Fitting a nanobody to a PucR family regulator

A tyrosine on a helix, with a second tyrosine beside it and polar residues around it, marks the site studied here. The target is a PucR family transcriptional regulator from Actinomycetes, possibly a single domain of it, and the binder is a nanobody. All structures and binding outcomes are computational estimates, and none has been measured.

Target sequence: MSPSKDLLRTAEVFLDAGGVASIAAAHLHVHRTTLYYRLSRITETTGLDLQDGLDRLTLHLAIKAAKVCGYL

Starting nanobody: QVQLQESGGGLVQPGGSLRLSCIASGRTLSIDIVGWFRQVPGKERTFVSGIKWSDGSTYYVNSVKGRFTISRDRAKNTVYLQMNSLKPEDTAVYYCAADLSDVDSEYWGQGTQVTVSS

Computed backbone of the complex, before any changes:
Amino acid sequence: MSPSKDLLRTAEVFLDAGGVASIAAAHLHVHRTTLYYRLSRITETTGLDLQDGLDRLTLHLAIKAAKVCGYL
Amino acid sequence: QVQLQESGGGLVQPGGSLRLSCIASGRTLSIDIVGWFRQVPGKERTFVSGIKWSDGSTYYVNSVKGRFTISRDRAKNTVYLQMNSLKPEDTAVYYCAADLSDVDSEYWGQGTQVTVSS
């Protein structure tokens, strides 16, 4: 799986968990330091701040839409 | 096992500066990522800044970019957080955390209080 798909899965799990890092990290089987490292890569790529509620919504909707349309 | 010890917290006026230190001891050769987190009462710890040990790449939450600088001294197994232009919203207990490449456990320090108040 490409690194971009791993990062998008990480973002989706984090967002599905309502931005609760402990829940997302447990689901992904990573530590919070690794989780936030991956999320920082997503922030760099997208320009979206995953600690901002509207940016979370933007990315969350984009991921779900991409999955429905078959791009993921 | 890795033990982490933070220091450098205190009371400072808005616009002031503090430098936090996180000294790692024990099995430090496997350190992969070190991060700073902060916590206000009643809320979960939130990410502030991190550094990848192997290449020194750094990353920050947007609210601290340009004001905080994370750095490391590999010889001393120490990570620093230089906090400039401090604001009242930076008031929190600051924790360092380490992720090691070869073990399944998260390691946390005891925390150091930073209070920004006039």

Residues are numbered sequentially along each chain, not by an antibody scheme. That tyrosine is target Y37, and in the starting model it meets binder I33 in CDR1 and K52 and Y59 in CDR2. Binder framework residues F37 and F47 lie against target Y36, while CDR3 faces the target from H31 to T34. Each variant is made from, and compared with, the best design so far, called the parent sequence.

How does the D104W variant compare with the parent sequence in affinity for the target? It is predicted to fall short. Binder D104, in CDR3, only grazes target H31, and with tryptophan there the nanobody cannot be placed reliably. So faint a contact does not explain the loss, though the added bulk or missing charge may disturb the loop. The starting design remains the parent.

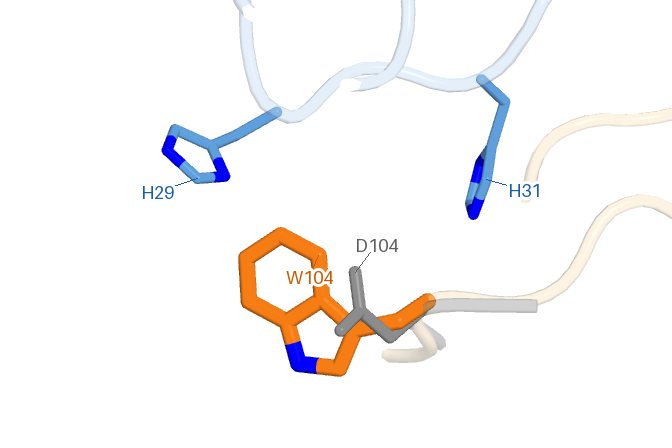
D104W is shown near target H29 and H31, with the old side chain gray, the new one orange and the target's residues blue. The close-ups each come from a single predicted structure, whose polar contacts are dashed; a bond that most other predictions lack is treated as absent in the text.

Does I33L+Y59F undermine what the parent sequence already does well? No, it is predicted to build on it. Binder L33 keeps isoleucine's contacts with target T33 and Y37 and also reaches T34. Binder F59, lacking tyrosine's hydroxyl, stays against target Y37 and S40 and adds Y36. Elsewhere, binder D99 gains a hydrogen bond to the backbone of target T34, and the backbone of binder S105 loses one to target H31. The nonpolar side chains may sit more snugly around the target's tyrosines, but neither replacement can be credited alone. Both are carried forward.

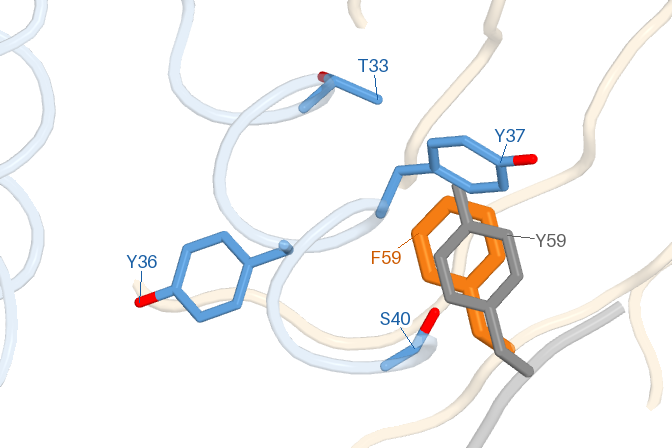
Y59F is shown with target T33, Y36, Y37 and S40.

Does E106Q make this nanobody a better binder? Yes, in the prediction it does. In the parent, binder E106 in CDR3 rests against target H31 and hydrogen-bonds to the backbone of R32, without the salt bridge to R32 seen in the starting model. Glutamine keeps the H31 contact and bonds to target T33 instead. Its amide can donate hydrogen bonds as well as accept them, which may suit the threonine hydroxyl.

Binder F47 and F59 now also touch target T33, and the backbone of binder Y60 bonds to target Q51, while binder D99 loses its hydrogen bonds to target H31 and T34. The gain may therefore reflect a wider settling of the interface. E106Q joins the parent sequence.

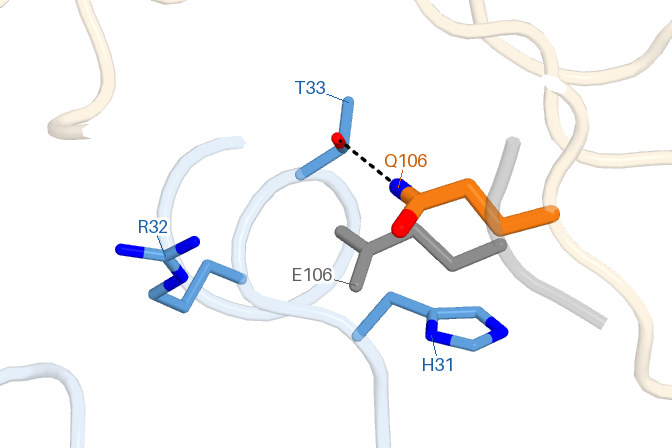
E106Q is shown with target H31, R32 and T33.

Does Q106Y leave the nanobody binding better or worse than the parent sequence? Far worse, as modelled. Binder Q106 touches target H31 and hydrogen-bonds to T33, whereas the tyrosine variant yields no dependable complex. A large, rigid ring probably cannot put its polar group where the amide sits. Q106 stays.

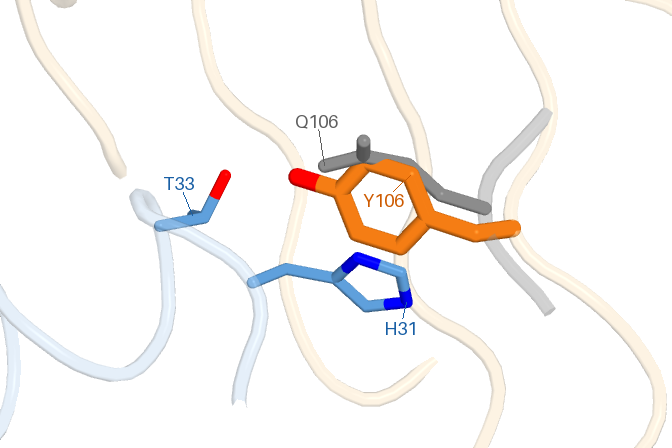
Q106Y is laid onto the parent's pose beside target H31 and T33.

Would you expect F59H to destabilise the complex? Yes, the complex is predicted to be much less stable. Binder F59 lies across target T33, Y36, Y37 and S40, and with histidine the binding arrangement becomes uncertain. Histidine is smaller and more polar, which suggests that an aromatic ring alone is not enough for this patch. F59 is kept.

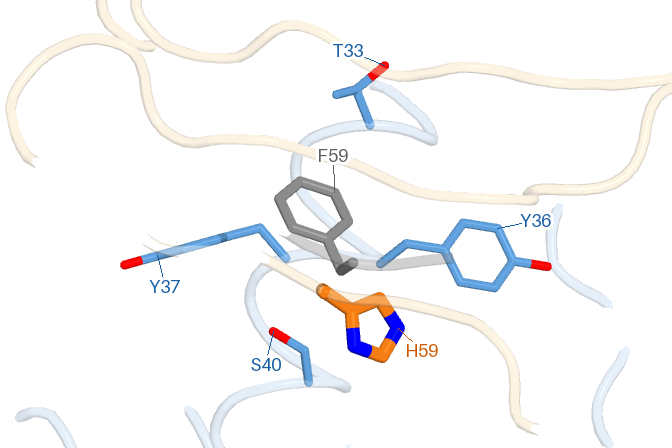
F59H is shown with target T33, Y36, Y37 and S40.

How does the F59E variant compare with the parent sequence in affinity? Its computed affinity falls far short. The binder ring that covers target Y36 and Y37 gives way to a carboxylate, and no convincing placement emerges. Burying a charge against the tyrosines is probably costly, and there is no sign that nearby target R41 compensates. The replacement is dropped.

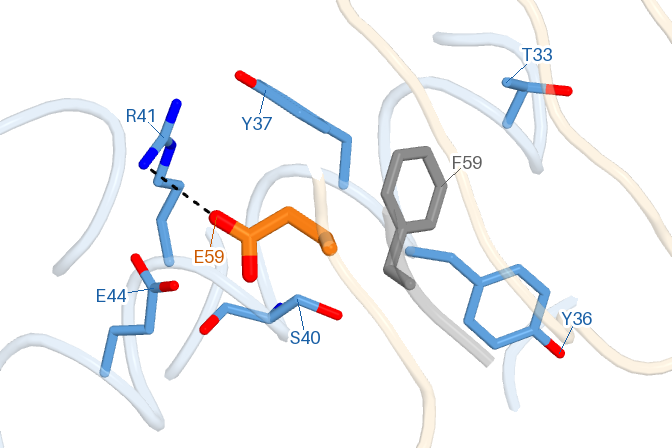
F59E is shown with target T33, Y36, Y37, S40, R41 and E44.

Does G35P undermine what the parent sequence does well? Yes, it is predicted to undermine it badly. Binder G35, in CDR1, only brushes target T33, yet the proline variant has no reliable fit. That contact explains little. Proline restricts the backbone and removes a hydrogen-bond donor, so the trouble may lie in the nanobody's own fold. Glycine remains.

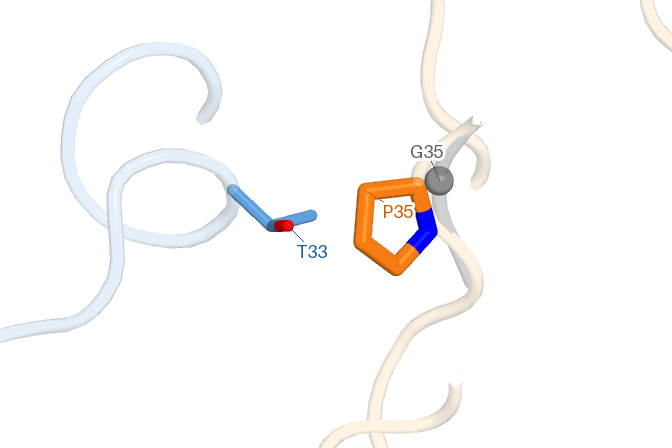
G35P is laid onto the parent's pose beside target T33.

Does K52E make this a better binder? No, a far worse one by prediction. Binder K52 lies against target Y37, and with glutamate the model no longer settles on a complex. Lysine offers a long hydrocarbon stem and a positive tip, both of which can suit an aromatic ring. Glutamate shortens the stem and reverses the charge, and either change could matter. The parent is unchanged.

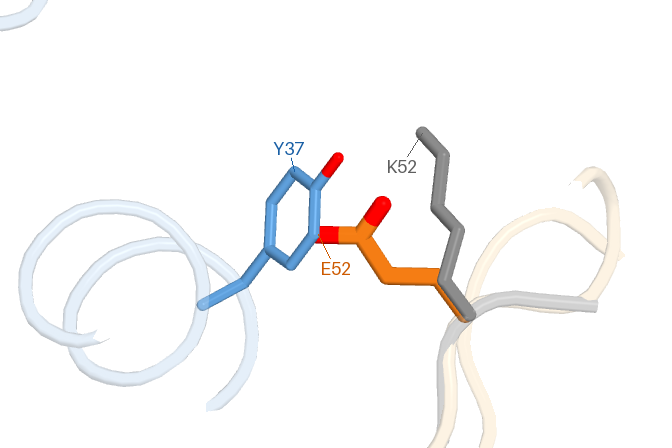
K52E is laid onto the parent's pose beside target Y37.

Is binding better or worse with K52I than in the parent sequence? It is expected to be much worse. Isoleucine offers nonpolar surface in place of the lysine that meets target Y37, but the variant cannot be positioned with confidence. Hydrophobicity alone seems insufficient, and this short, branched side chain may lack the necessary reach or charge. K52 stays.

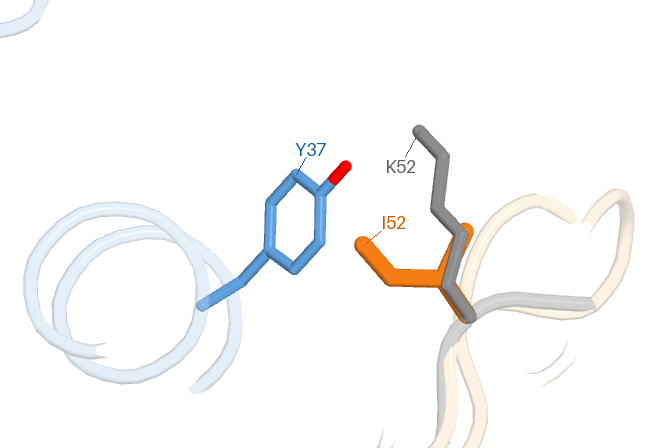
K52I is overlaid on the parent's pose next to target Y37.

Would you expect Q106T to destabilise the complex? Yes, a large loss of stability is predicted. Threonine can form hydrogen bonds, but no trustworthy model shows it taking over glutamine's contacts with target H31 and T33. Together with the tyrosine result, this suggests that the position needs a polar group on a flexible side chain of about glutamine's length. Glutamine is retained.

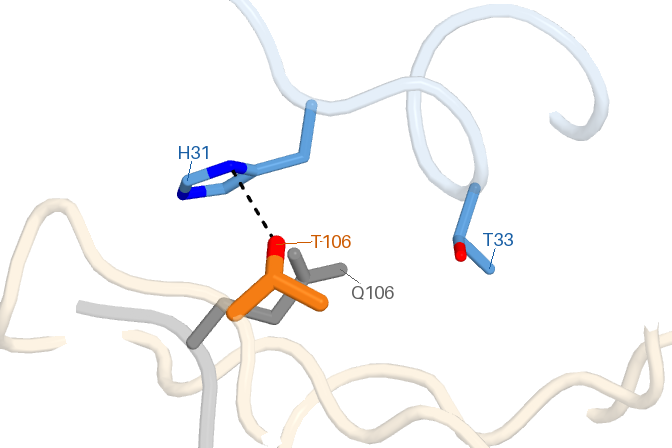
Q106T is shown with target H31 and T33.

Where does the F59G variant stand against the parent sequence in affinity? It is predicted to fall far below it. Glycine removes the whole side chain that spans target T33, Y36, Y37 and S40, and the nanobody's position becomes unclear. Lost packing is the simplest reading, although a looser backbone could contribute. The variant is set aside.

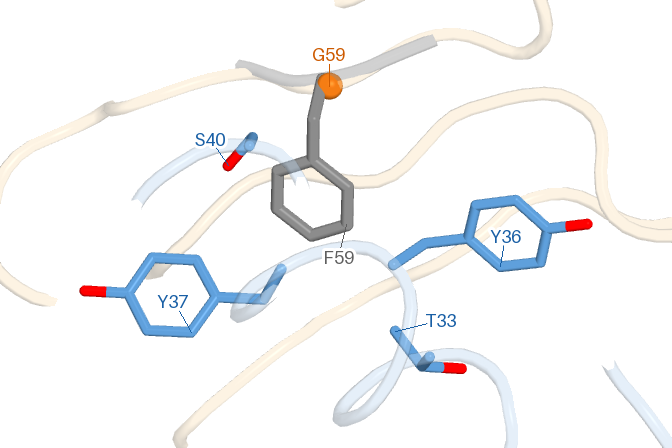
F59G is laid onto the parent's pose with target T33, Y36, Y37 and S40.

Does K52D+F59Y undermine the parent sequence's hold on the target? Yes, severely, according to the prediction. Binder K52 and F59 both touch target Y37, and the variant has no well-defined binding mode. The starting design accommodates Y59, while other replacements of K52 fare badly, so the short, acidic aspartate is the likelier cause. The pair cannot establish that, and neither replacement is kept.

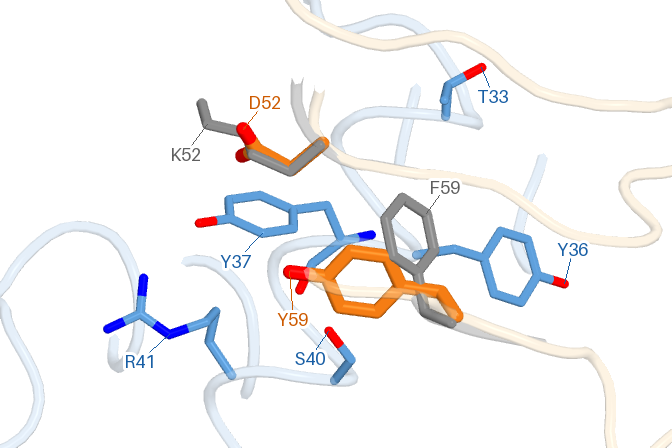
K52D+F59Y is laid onto the parent's pose with target T33, Y36, Y37, S40 and R41.

Does F59I+Q106H make the nanobody a better binder? No, it is modelled as a much worse one. Isoleucine replaces the flat ring against target Y36 and Y37, and histidine replaces the amide bonded to target T33. Either could spoil the fit, and the resulting complex is too uncertain to show new contacts. The parent keeps F59 and Q106.

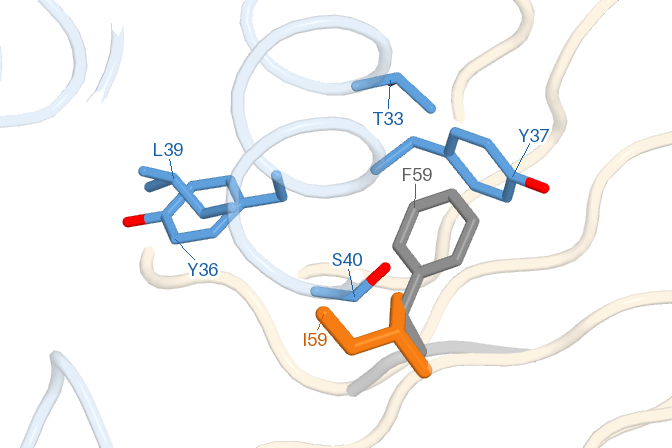
F59I is shown with target T33, Y36, Y37, L39 and S40.

Does F59T+Q106T leave binding better or worse than in the parent sequence? Far worse, as computed. Short, branched side chains replace both the ring against the target's tyrosines and the glutamine at target H31 and T33, leaving no credible arrangement. Q106T alone already causes a large predicted loss, so this says little about F59T itself. Both are discarded.

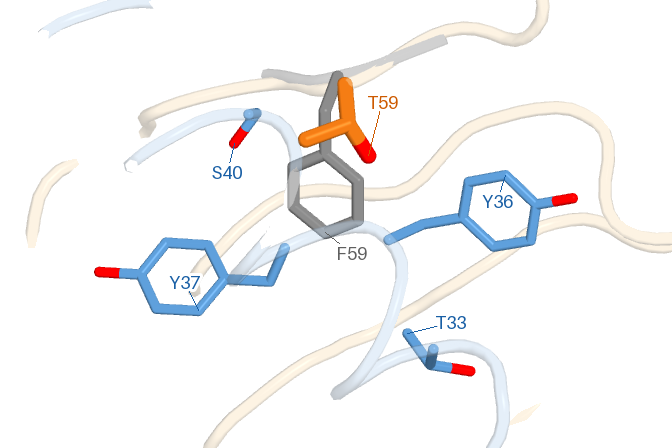
F59T is laid onto the parent's pose with target T33, Y36, Y37 and S40.

Would you expect L33A to destabilise the complex? Yes, it is predicted to do so strongly. Binder L33 nestles among target T33, T34 and Y37, and the alanine variant finds no clear seat. Leucine and the original isoleucine both reach T33 and Y37, a span that a lone methyl group probably cannot fill. L33 stays.

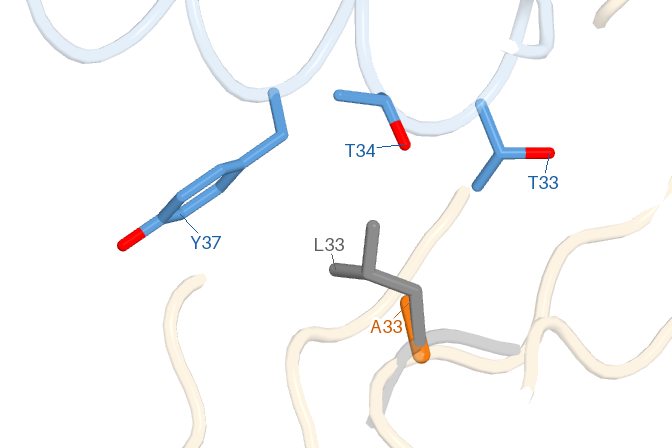
L33A is laid onto the parent's pose with target T33, T34 and Y37.

How does the K52R+Q106E variant compare with the parent sequence in affinity? It is predicted to fall far short. Binder R52 still lies against target Y37 and adds a hydrogen bond to it. Binder E106 keeps the contact with target H31 but trades the bond to T33 for one to the backbone of R32. Binder F47 and F59 lose touch with target T33, and the backbone of binder R45 loses its bond to target R32. In exchange, binder F37 meets target T33 and Y36, and binder D99 bonds to target H31.

Q106E reverses an earlier gain and plausibly accounts for some of the loss, but arginine's share is unknown. New hydrogen bonds evidently do not guarantee better predicted binding. Neither replacement is carried forward.

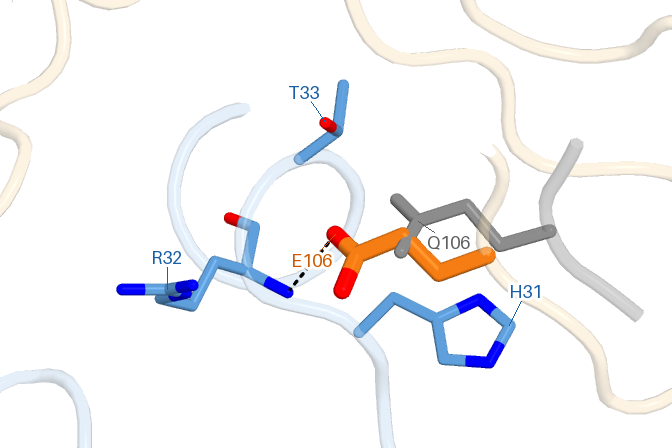
Q106E is shown with target H31, R32 and T33.

Does S57Y undermine what the parent sequence already does well? No, it is predicted to build on it. Binder S57, in CDR2, has no consistent contact with the target. Tyrosine lies along target Y37, S40, R41 and E44 and hydrogen-bonds to S40 and E44. The ring appears to cover more of the helix while the hydroxyl suits its polar side chains. S57Y is kept.

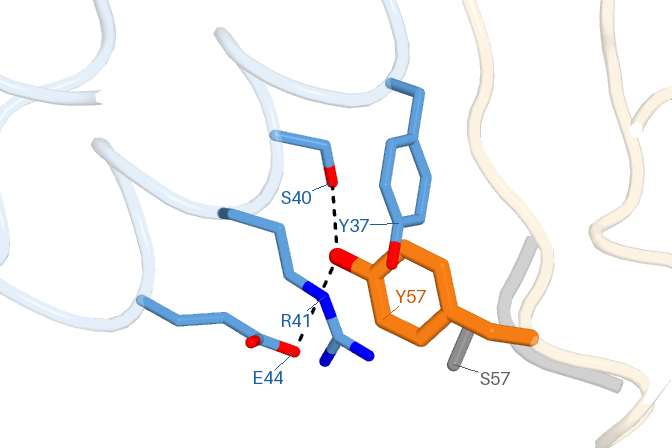
S57Y is shown with target Y37, S40, R41 and E44.

The best design overall is I33L+S57Y+Y59F+E106Q. It is predicted to bind far better than the starting nanobody, and its interface is modelled with confidence.

Final nanobody: QVQLQESGGGLVQPGGSLRLSCIASGRTLSIDLVGWFRQVPGKERTFVSGIKWSDGYTFYVNSVKGRFTISRDRAKNTVYLQMNSLKPEDTAVYYCAADLSDVDSQYWGQGTQVTVSS

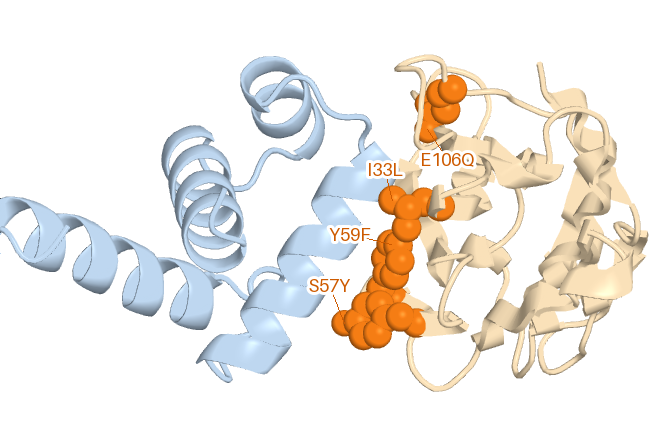
The whole final complex is shown with the target pale blue, the binder pale orange and the side chains that differ from the start as orange spheres.

What, then, does this target want from a binder? The predictions favor surrounding target Y37 with substantial side chains: leucine at binder position 33, lysine at 52, phenylalanine at 59, and a tyrosine at 57 that extends along the helix to target S40 and E44. At binder position 106 they favor glutamine, a neutral, flexible residue that touches target H31 and bonds to T33. The framework supports these contacts, with binder F37 and R45 at target R32, binder F47 and V61 at target Y36, and binder Y60 and N62 at the target loop bearing D49 and Q51.

Within the binder, the predictions argue against alanine at 33, proline at 35, an acidic or branched residue at 52, a smaller polar residue or glycine at 59, tryptophan at 104, and a bulky, short or acidic residue at 106. They favor conservative replacements where the interface is already close, and added bulk where it can reach unused helix surface and find hydrogen-bond partners.